# A minibinder against a fish C-type lectin domain

The starting design is a 64-residue helical minibinder that lays its first helix across a C-type lectin domain-containing protein from the perch-like fishes (Perciformes).

Target sequence: MESGLHFMVVLCLTSGLWTGANVNEYGKCCPPGWTLFYQNCYMFHYGEMSWADAEHFCTIIGGHLASLPTIEEYKLLRGGLQLVTGSNKNCWVGGYYAAKDGVWLWSDGSKFDFTGWGKGEPNNEATGNCMEINYKGQDYVNDTNCDQKKSFLCSKHL

Starting binder: SDEEMNRFILNALENAKKEGDPEMIRRVVRKFNDPEARAEYERQFGPGRGDQLRRFLRERYPDQ

Predicted starting complex, target first:
């Protein structure tokens, strides 16, 4: 649907008149339902899934579970998520390790250089292979069991 | 920016409604009627942001 891409651009420009915030420095914008922070579009999904099912869902809609490029972006996203979900509702993001314990990767393939772990995290306990945010309502990230069902955050790079 | 965060929150609330929890909208809108909740948000995001978000949500969800 070539027309769908042009329609998305028109909607973005209309939204840009309202705020300007949904357009990046190259004139690109996020699709409806996604929000631009810096160079990435983000979408929160309330319905709960395992980490793997959540990653699959994000790929179906054109993204991945969100990487956290900077502490500033993490804090913005956590603040918004904490408001919507409350302090006791954790949320999947794209950090995981599968091939070697303690070697973290982002599911979107970007470089994992995140340093915003909570004190003593990651603890690399045998069952904690997947990354969550808003852990215990705190402003830090945690590793946990990938089979748990949680709400999640998708992202895509513009 | 304030507009990006407002949009993120709006999109998240609409997704919660779509995913079977329309009461989340009411909970968040009503939460921001509480000055203490606005003050907590303002400590993180700056002065005036709580009132701005409250007005934004009430404009979008006036019957909550």
């Amino acid at each position: 649907m070539e027309s769908g891409l042009h329609f998305m651009v028109v909607l973005c420009l209309t939204s840009g008149l309202w705020t300007g915030a949904n357009v990046n420095e190259y004139g690109k914008c996020c699709p409806p339902g996604w929000t631009l922070f810096y160079q990435n579009c983000y979408m929160f999904h309330y319905g709960e899934m395992s980490w793997a099912d959540a990653e699959h869902f994000c790929t179906i809609i054109g993204g991945h579970l969100a990487s956290l490029p900077t502490i500033e972006e993490y804090k913005l996203l956590r603040g918004g998520l904490q408001l919507v979900t409350g302090s006791n509702k954790n949320c999947w993001v794209g950090g995981y390790y599968a091939a070697k314990d303690g070697v973290w990767l982002w599911s979107d393939g970007s470089k994992f250089d995140f340093t915003g772990w909570g004190k003593g995290e990651p603890n690399n306990e045998a069952t904690g292979n997947c990354m969550e945010i808003n852990y215990k309502g705190q402003d830090y990230v945690n590793d946990t069991n990938c089979d748990q069902k949680k709400s999640f955050l998708c992202s895509k790079h513009l | 920016s304030d507009e990006e965060m407002n949009r993120f929150i709006l999109n998240a609330l609409e997704n919660a409604k779509k995913e079977g929890d329309p009461e989340m909208i009411r909970r968040v809108v009503r939460k921001f009627n509480d000055p203490e909740a606005r003050a907590e948000y303002e400590r993180q995001f700056g002065p005036g942001r709580g009132d701005q978000l409250r007005r934004f949500l009430r404009e979008r969800y006036p019957d909550q």

Along that helix, the binder's Met5, Phe8, Ile9 and Ala12 face a largely nonpolar target surface that includes Phe37, Phe44, Leu76, Gly80, Leu83 and Val84. The binder's Arg7 and Asn11 hydrogen-bond to the target's Thr19 and Thr35, respectively. Farther along, binder residues gather around the target's Tyr46, while the second and third helices touch the target helix that carries Leu83.

All structures and changes in binding here come from computer prediction, not laboratory measurement. Each round mutates the current lead, the best design so far, and is compared with it.

## The first helix and its neighbours

What does M24P, in the binder's second helix, do? The mutant is predicted to bind more tightly and becomes the current lead. Met24 touches the target's Tyr46 and Val84, whereas proline keeps only Tyr46. Elsewhere, the binder's Phe8 gains the target's Val84, and its Asn15 loses a hydrogen bond. Proline often suits the start of a helix, so the benefit may lie in the binder's shape.

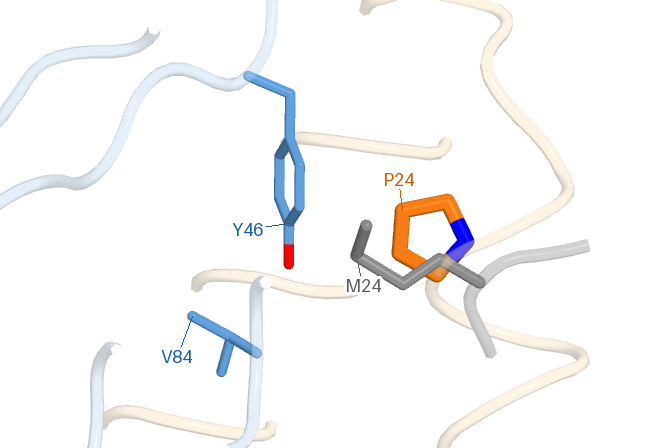
The binder's M24P beside target Tyr46 and Val84, with the old side chain gray, the new one orange and target residues blue. These views use one predicted model apiece and draw its polar contacts as dashes; the discussion ignores those that don't recur across predictions.

How does I9E fare in the first helix? Predicted binding is much weaker, so Ile9 stays. Isoleucine rests on the target's Val84, while glutamate lies against Gly80 and Leu83 instead. These neighbours offer little to a charged group, and pulling one out of water is probably costly.

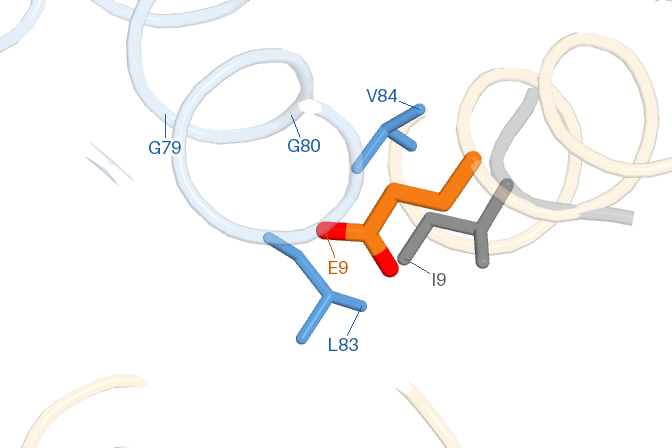
I9E with target Gly79, Gly80, Leu83 and Val84.

What happens when N11E and A12G come together? The pair is predicted to bind far more weakly and is dropped. In the lead, Asn11 hydrogen-bonds to the target's Thr35 and the backbone of Trp34, and Ala12 touches Val84. The mutant has no reliable placement on the target. Glutamate lacks asparagine's hydrogen-bond donor, and glycine tends to loosen helices, so either could be responsible.

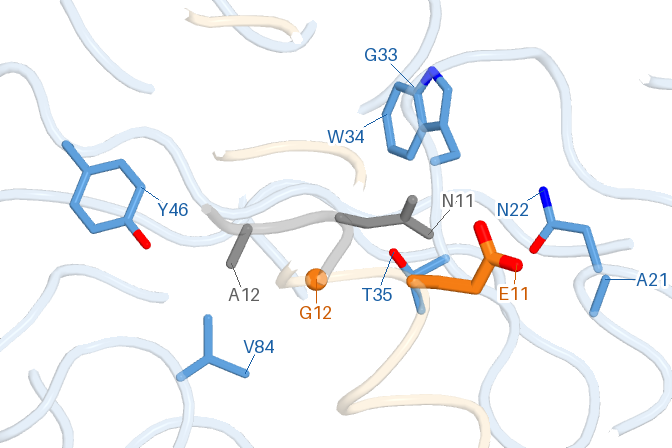
N11E and A12G near target Gly33, Trp34, Thr35 and Val84.

What comes of M5F, near the start of the first helix? Predicted binding is about the same, and Met5 is retained. Both side chains lie against the target's Phe37, Leu76 and Gly80, so the ring appears to cover little new ground.

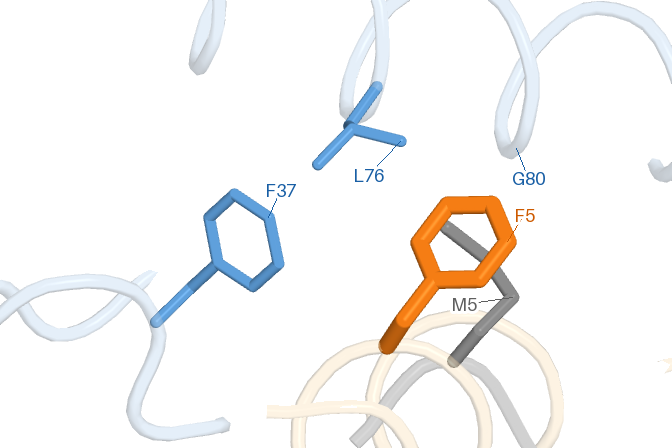
M5F with target Phe37, Leu76 and Gly80.

How do R7V and E19Q act together, at opposite ends of this helix? The design is expected to bind more weakly, and neither is kept. Arg7 hydrogen-bonds to the backbone of the target's Ala21 and touches Asn22 and Thr35, whereas valine makes only packing contacts, with Trp18 and Thr35. Gln19 preserves the glutamate's contacts with target residues 45 to 47. The lost arginine bond is a plausible cause, but the mutations are not tested separately.

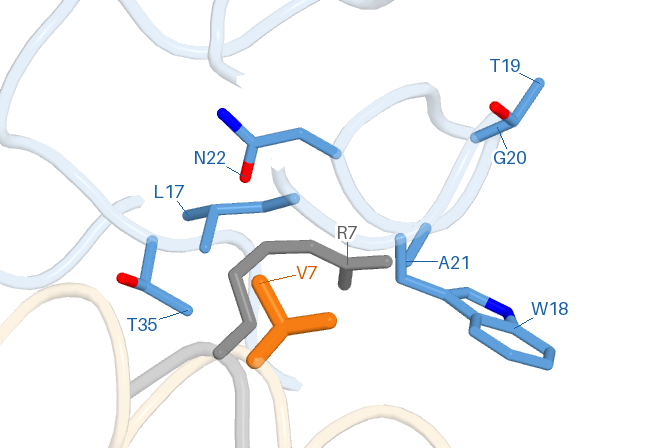
R7V with target Trp18, Ala21, Asn22 and Thr35.

What about L13Q, midway along the helix? Binding is predicted to be much weaker, and the lead stands. Leu13 only grazes the target's Tyr46, yet the glutamine version finds no dependable pose. Direct contacts do not explain this, though leucine may help hold the binder's own helices together.

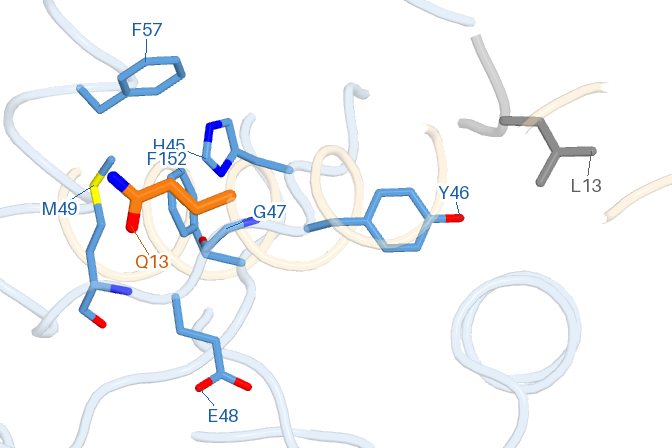
L13Q laid onto the earlier design's pose, near target His45, Tyr46 and Gly47.

What does F8Y do in the middle of the interface? It is predicted to bind far more weakly, so Phe8 remains. The phenylalanine sits among the target's Thr35, Phe37, Gly80, Leu81, Val84 and Leu153, while the tyrosine mutant cannot be placed with confidence. This mostly nonpolar pocket probably lacks either room or a partner for the added hydroxyl.

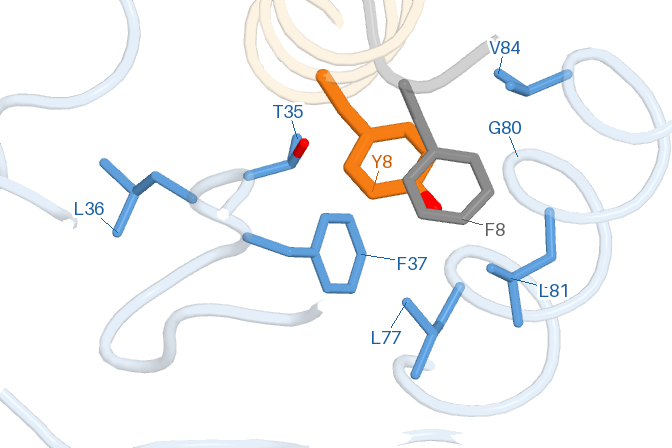
F8Y with target Thr35, Phe37, Gly80, Leu81 and Val84.

And E4D, in the loop before the first helix? This mutant is predicted to bind more tightly and takes over as the current lead. Glu4 leans on the target's Phe37, whereas the shorter aspartate just brushes Thr35, Leu36 and Phe37. Meanwhile the binder's Phe8 gains a backbone hydrogen bond to the target's Thr35 and contact with Phe44. Aspartate is good at capping the start of a helix, which may help seat this one.

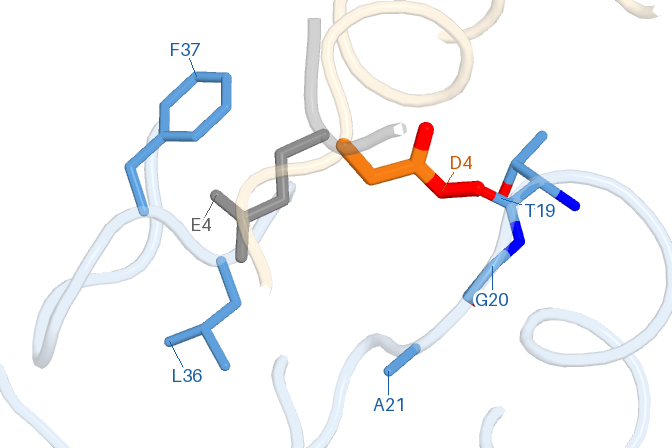
E4D near target Leu36 and Phe37.

## Around the target's Phe44 and Tyr46

What follows from A16M, later in the first helix? Predicted binding hardly moves, and Ala16 stays. Alanine touches the target's Tyr46, and methionine also reaches Phe44 and Val84. However, the binder's Phe8 and Ala12 lose contact with the target's Val84 and Tyr46, respectively, so gains and losses may cancel.

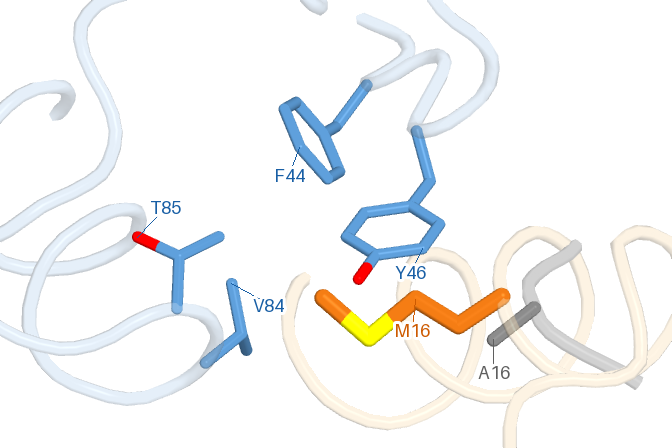
A16M with target Phe44, Tyr46, Val84 and Thr85.

How does A12V compare, one turn earlier? The design is predicted to bind much more weakly and is set aside. Valine meets the same target residues as alanine: Phe44, Tyr46 and Val84. The binder's Phe8, though, shifts toward the target's Leu77 and Leu81, losing Phe44 and its bond to Thr35. A branched side chain may be too bulky here, and valine is also a poorer helix former.

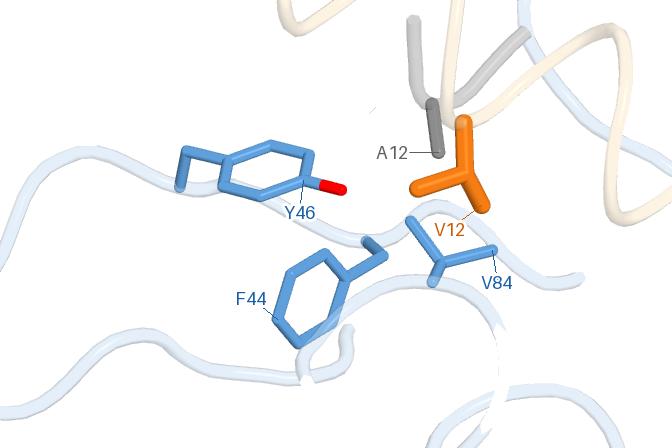
A12V with target Phe44, Tyr46 and Val84.

## Edges of the first helix

What is the effect of N6Y, early in the helix? Weaker binding is predicted, so Asn6 is kept. Neither residue makes lasting contact with the target. The binder's Phe8 again loses its hold on the target's Thr35 backbone and Phe44, which suggests an indirect effect, although the contacts do not show how it arises.

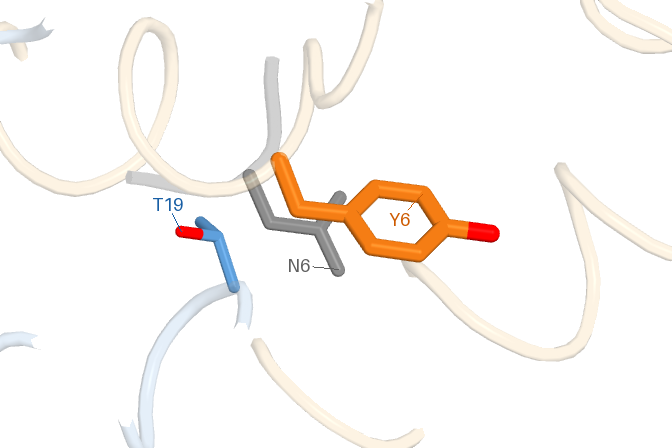
N6Y near target Thr19.

What does N15R bring to the helix's later turns? Predicted binding is essentially unchanged, and the lead carries on. Asn15 hydrogen-bonds to the backbone of the target's Phe44, while arginine rests on Met43 instead. The binder's Glu19 also loses its contacts with the target's His45 and Tyr46. Those losses have no evident cost here.

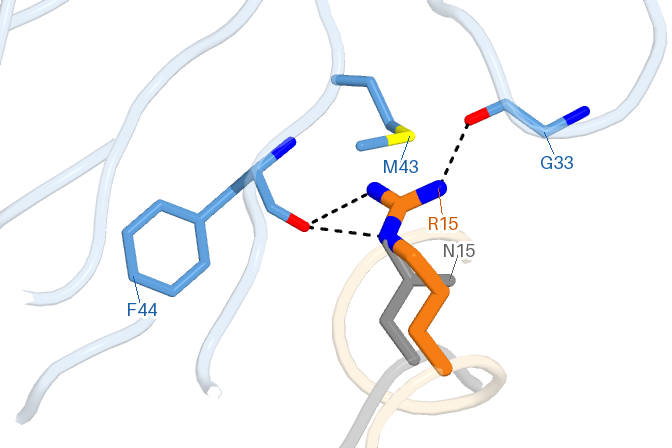
N15R with target Gly33, Met43 and Phe44.

How does the target respond to L10M? The mutant is predicted to bind about as well as the lead, and Leu10 stays. Both residues touch the target's Trp18 and nothing else changes, so similarly sized nonpolar side chains seem interchangeable here.

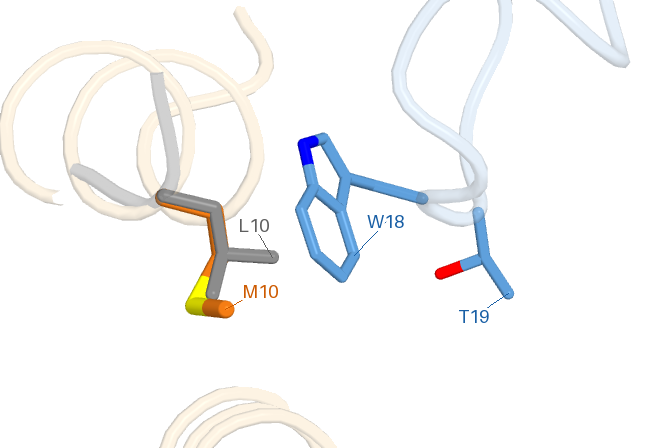
L10M with target Trp18 and Thr19.

What does M5F do now that the lead carries Asp4? This time it is predicted to bind more weakly, and it is left out. Phenylalanine still meets the target's Phe37, Leu76 and Gly80, but the binder's pose shifts. Its Phe8 loses the target's Phe44 and Val84 and the bond to Thr35. The ring may disturb the seating that came with Asp4, which would explain why it was neutral earlier.

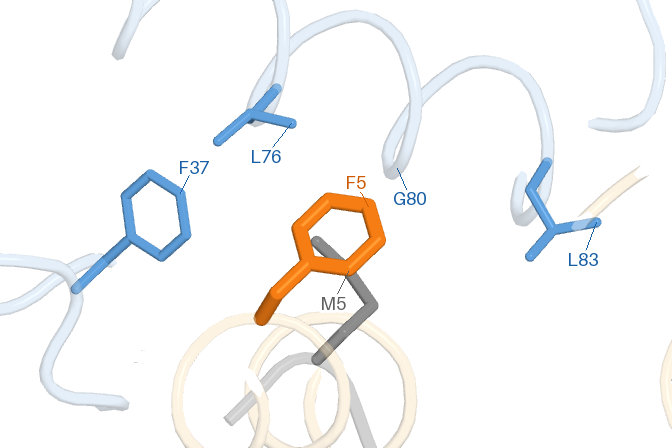
M5F with target Phe37, Leu76, Gly80 and Leu83.

## The surrounding rim

What happens with F45W in the third helix plus P47E in the following loop? Together they are predicted to bind more tightly, and both enter the current lead. Phe45 touches the target's Leu83, and the larger tryptophan spreads to Leu76 and Gly79 as well, while the binder's Met5 gives up Leu76. Position 47 has no persistent target contact before or after. Broader nonpolar coverage is an appealing explanation, but an effect of the loop mutation cannot be excluded.

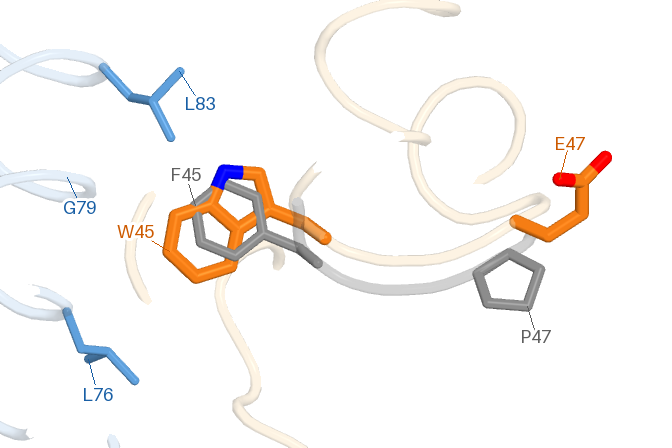
F45W and P47E, with target Leu76, Gly79 and Leu83.

Back on the first helix, how does N15S fare? Tighter binding is predicted, making this the current lead. The hydrogen bond from position 15 moves from the backbone of the target's Phe44 to that of Tyr46. The binder's Asp21 now bonds to and lies against that tyrosine, and its Glu19 gains the target's Gly47, though some nonpolar contacts elsewhere fade. Serine, smaller than asparagine or arginine, may let this end settle closer.

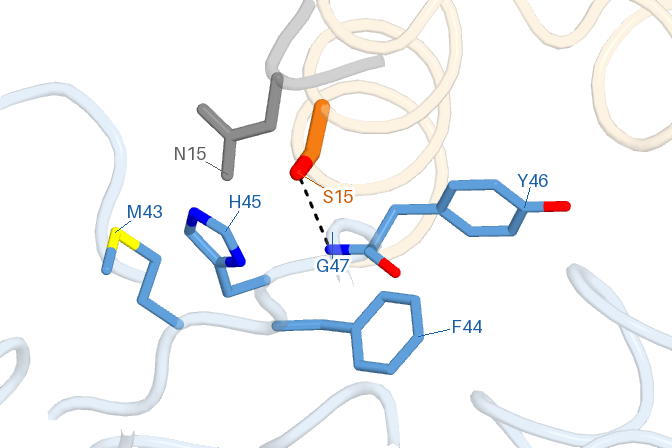
N15S with target Phe44, His45, Tyr46 and Gly47.

What does F56Q do in the fourth helix? It leaves predicted binding much as it was and is not adopted. Phe56 only skims the target's Thr19, and glutamine makes no stable contact, so this position seems to contribute little directly.

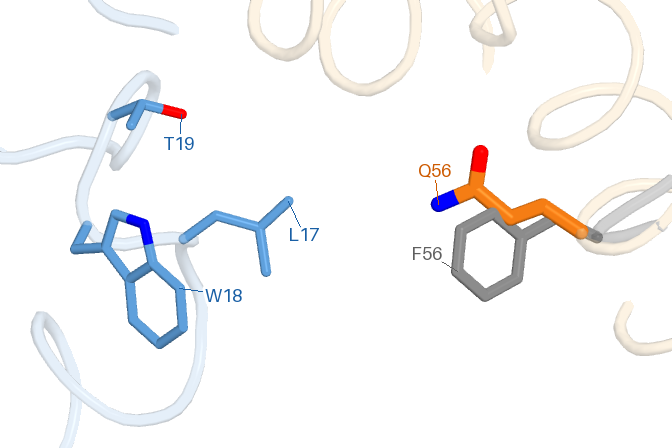
F56Q near target Leu17, Trp18 and Thr19.

## What this target asks of a binder

The best design overall carries M24P, E4D, F45W, P47E and N15S. It is predicted to bind far more tightly than the starting design, with a confidently modelled interface.

Final binder: SDEDMNRFILNALESAKKEGDPEPIRRVVRKFNDPEARAEYERQWGEGRGDQLRRFLRERYPDQ

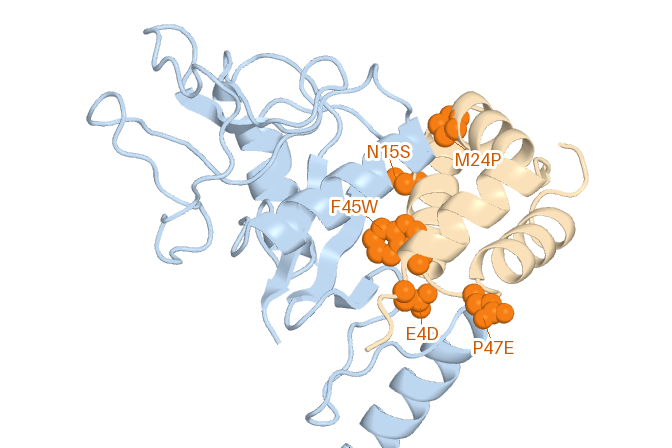
The whole final complex, with the target pale blue, the binder pale orange and side chains that differ from the start as orange spheres.

The predictions favor a first helix anchored by Phe8, its ring in the pocket formed by the target's Phe37, Phe44, Gly80, Leu81 and Leu153. Around it, the binder does best with flexible Met5, nonpolar Ile9 against the target's Leu83 and Val84, and small Ala12. Leu13 is worth keeping despite its slight contact.

At the margins, the favored designs use polar side chains that reach the target's backbone. The binder's Arg7 and Asn11 do so near the target's Gly20 and Gly33, although both were mutated only in pairs. The binder's short Ser15 bonds to the backbone of the target's Tyr46, supported by Asp21. Asp4 and Pro24 are favored too, perhaps for shaping the binder, as is the combination of Trp45, which lies on the target's Leu76, and Glu47.

The predictions argue against a hydroxyl on binder position 8, a negative charge at 9, branching at 12, glutamine at 13, and aromatic rings at 6 or, alongside Asp4, at 5. Simply adding contacts, as at position 16, does not guarantee a predicted gain.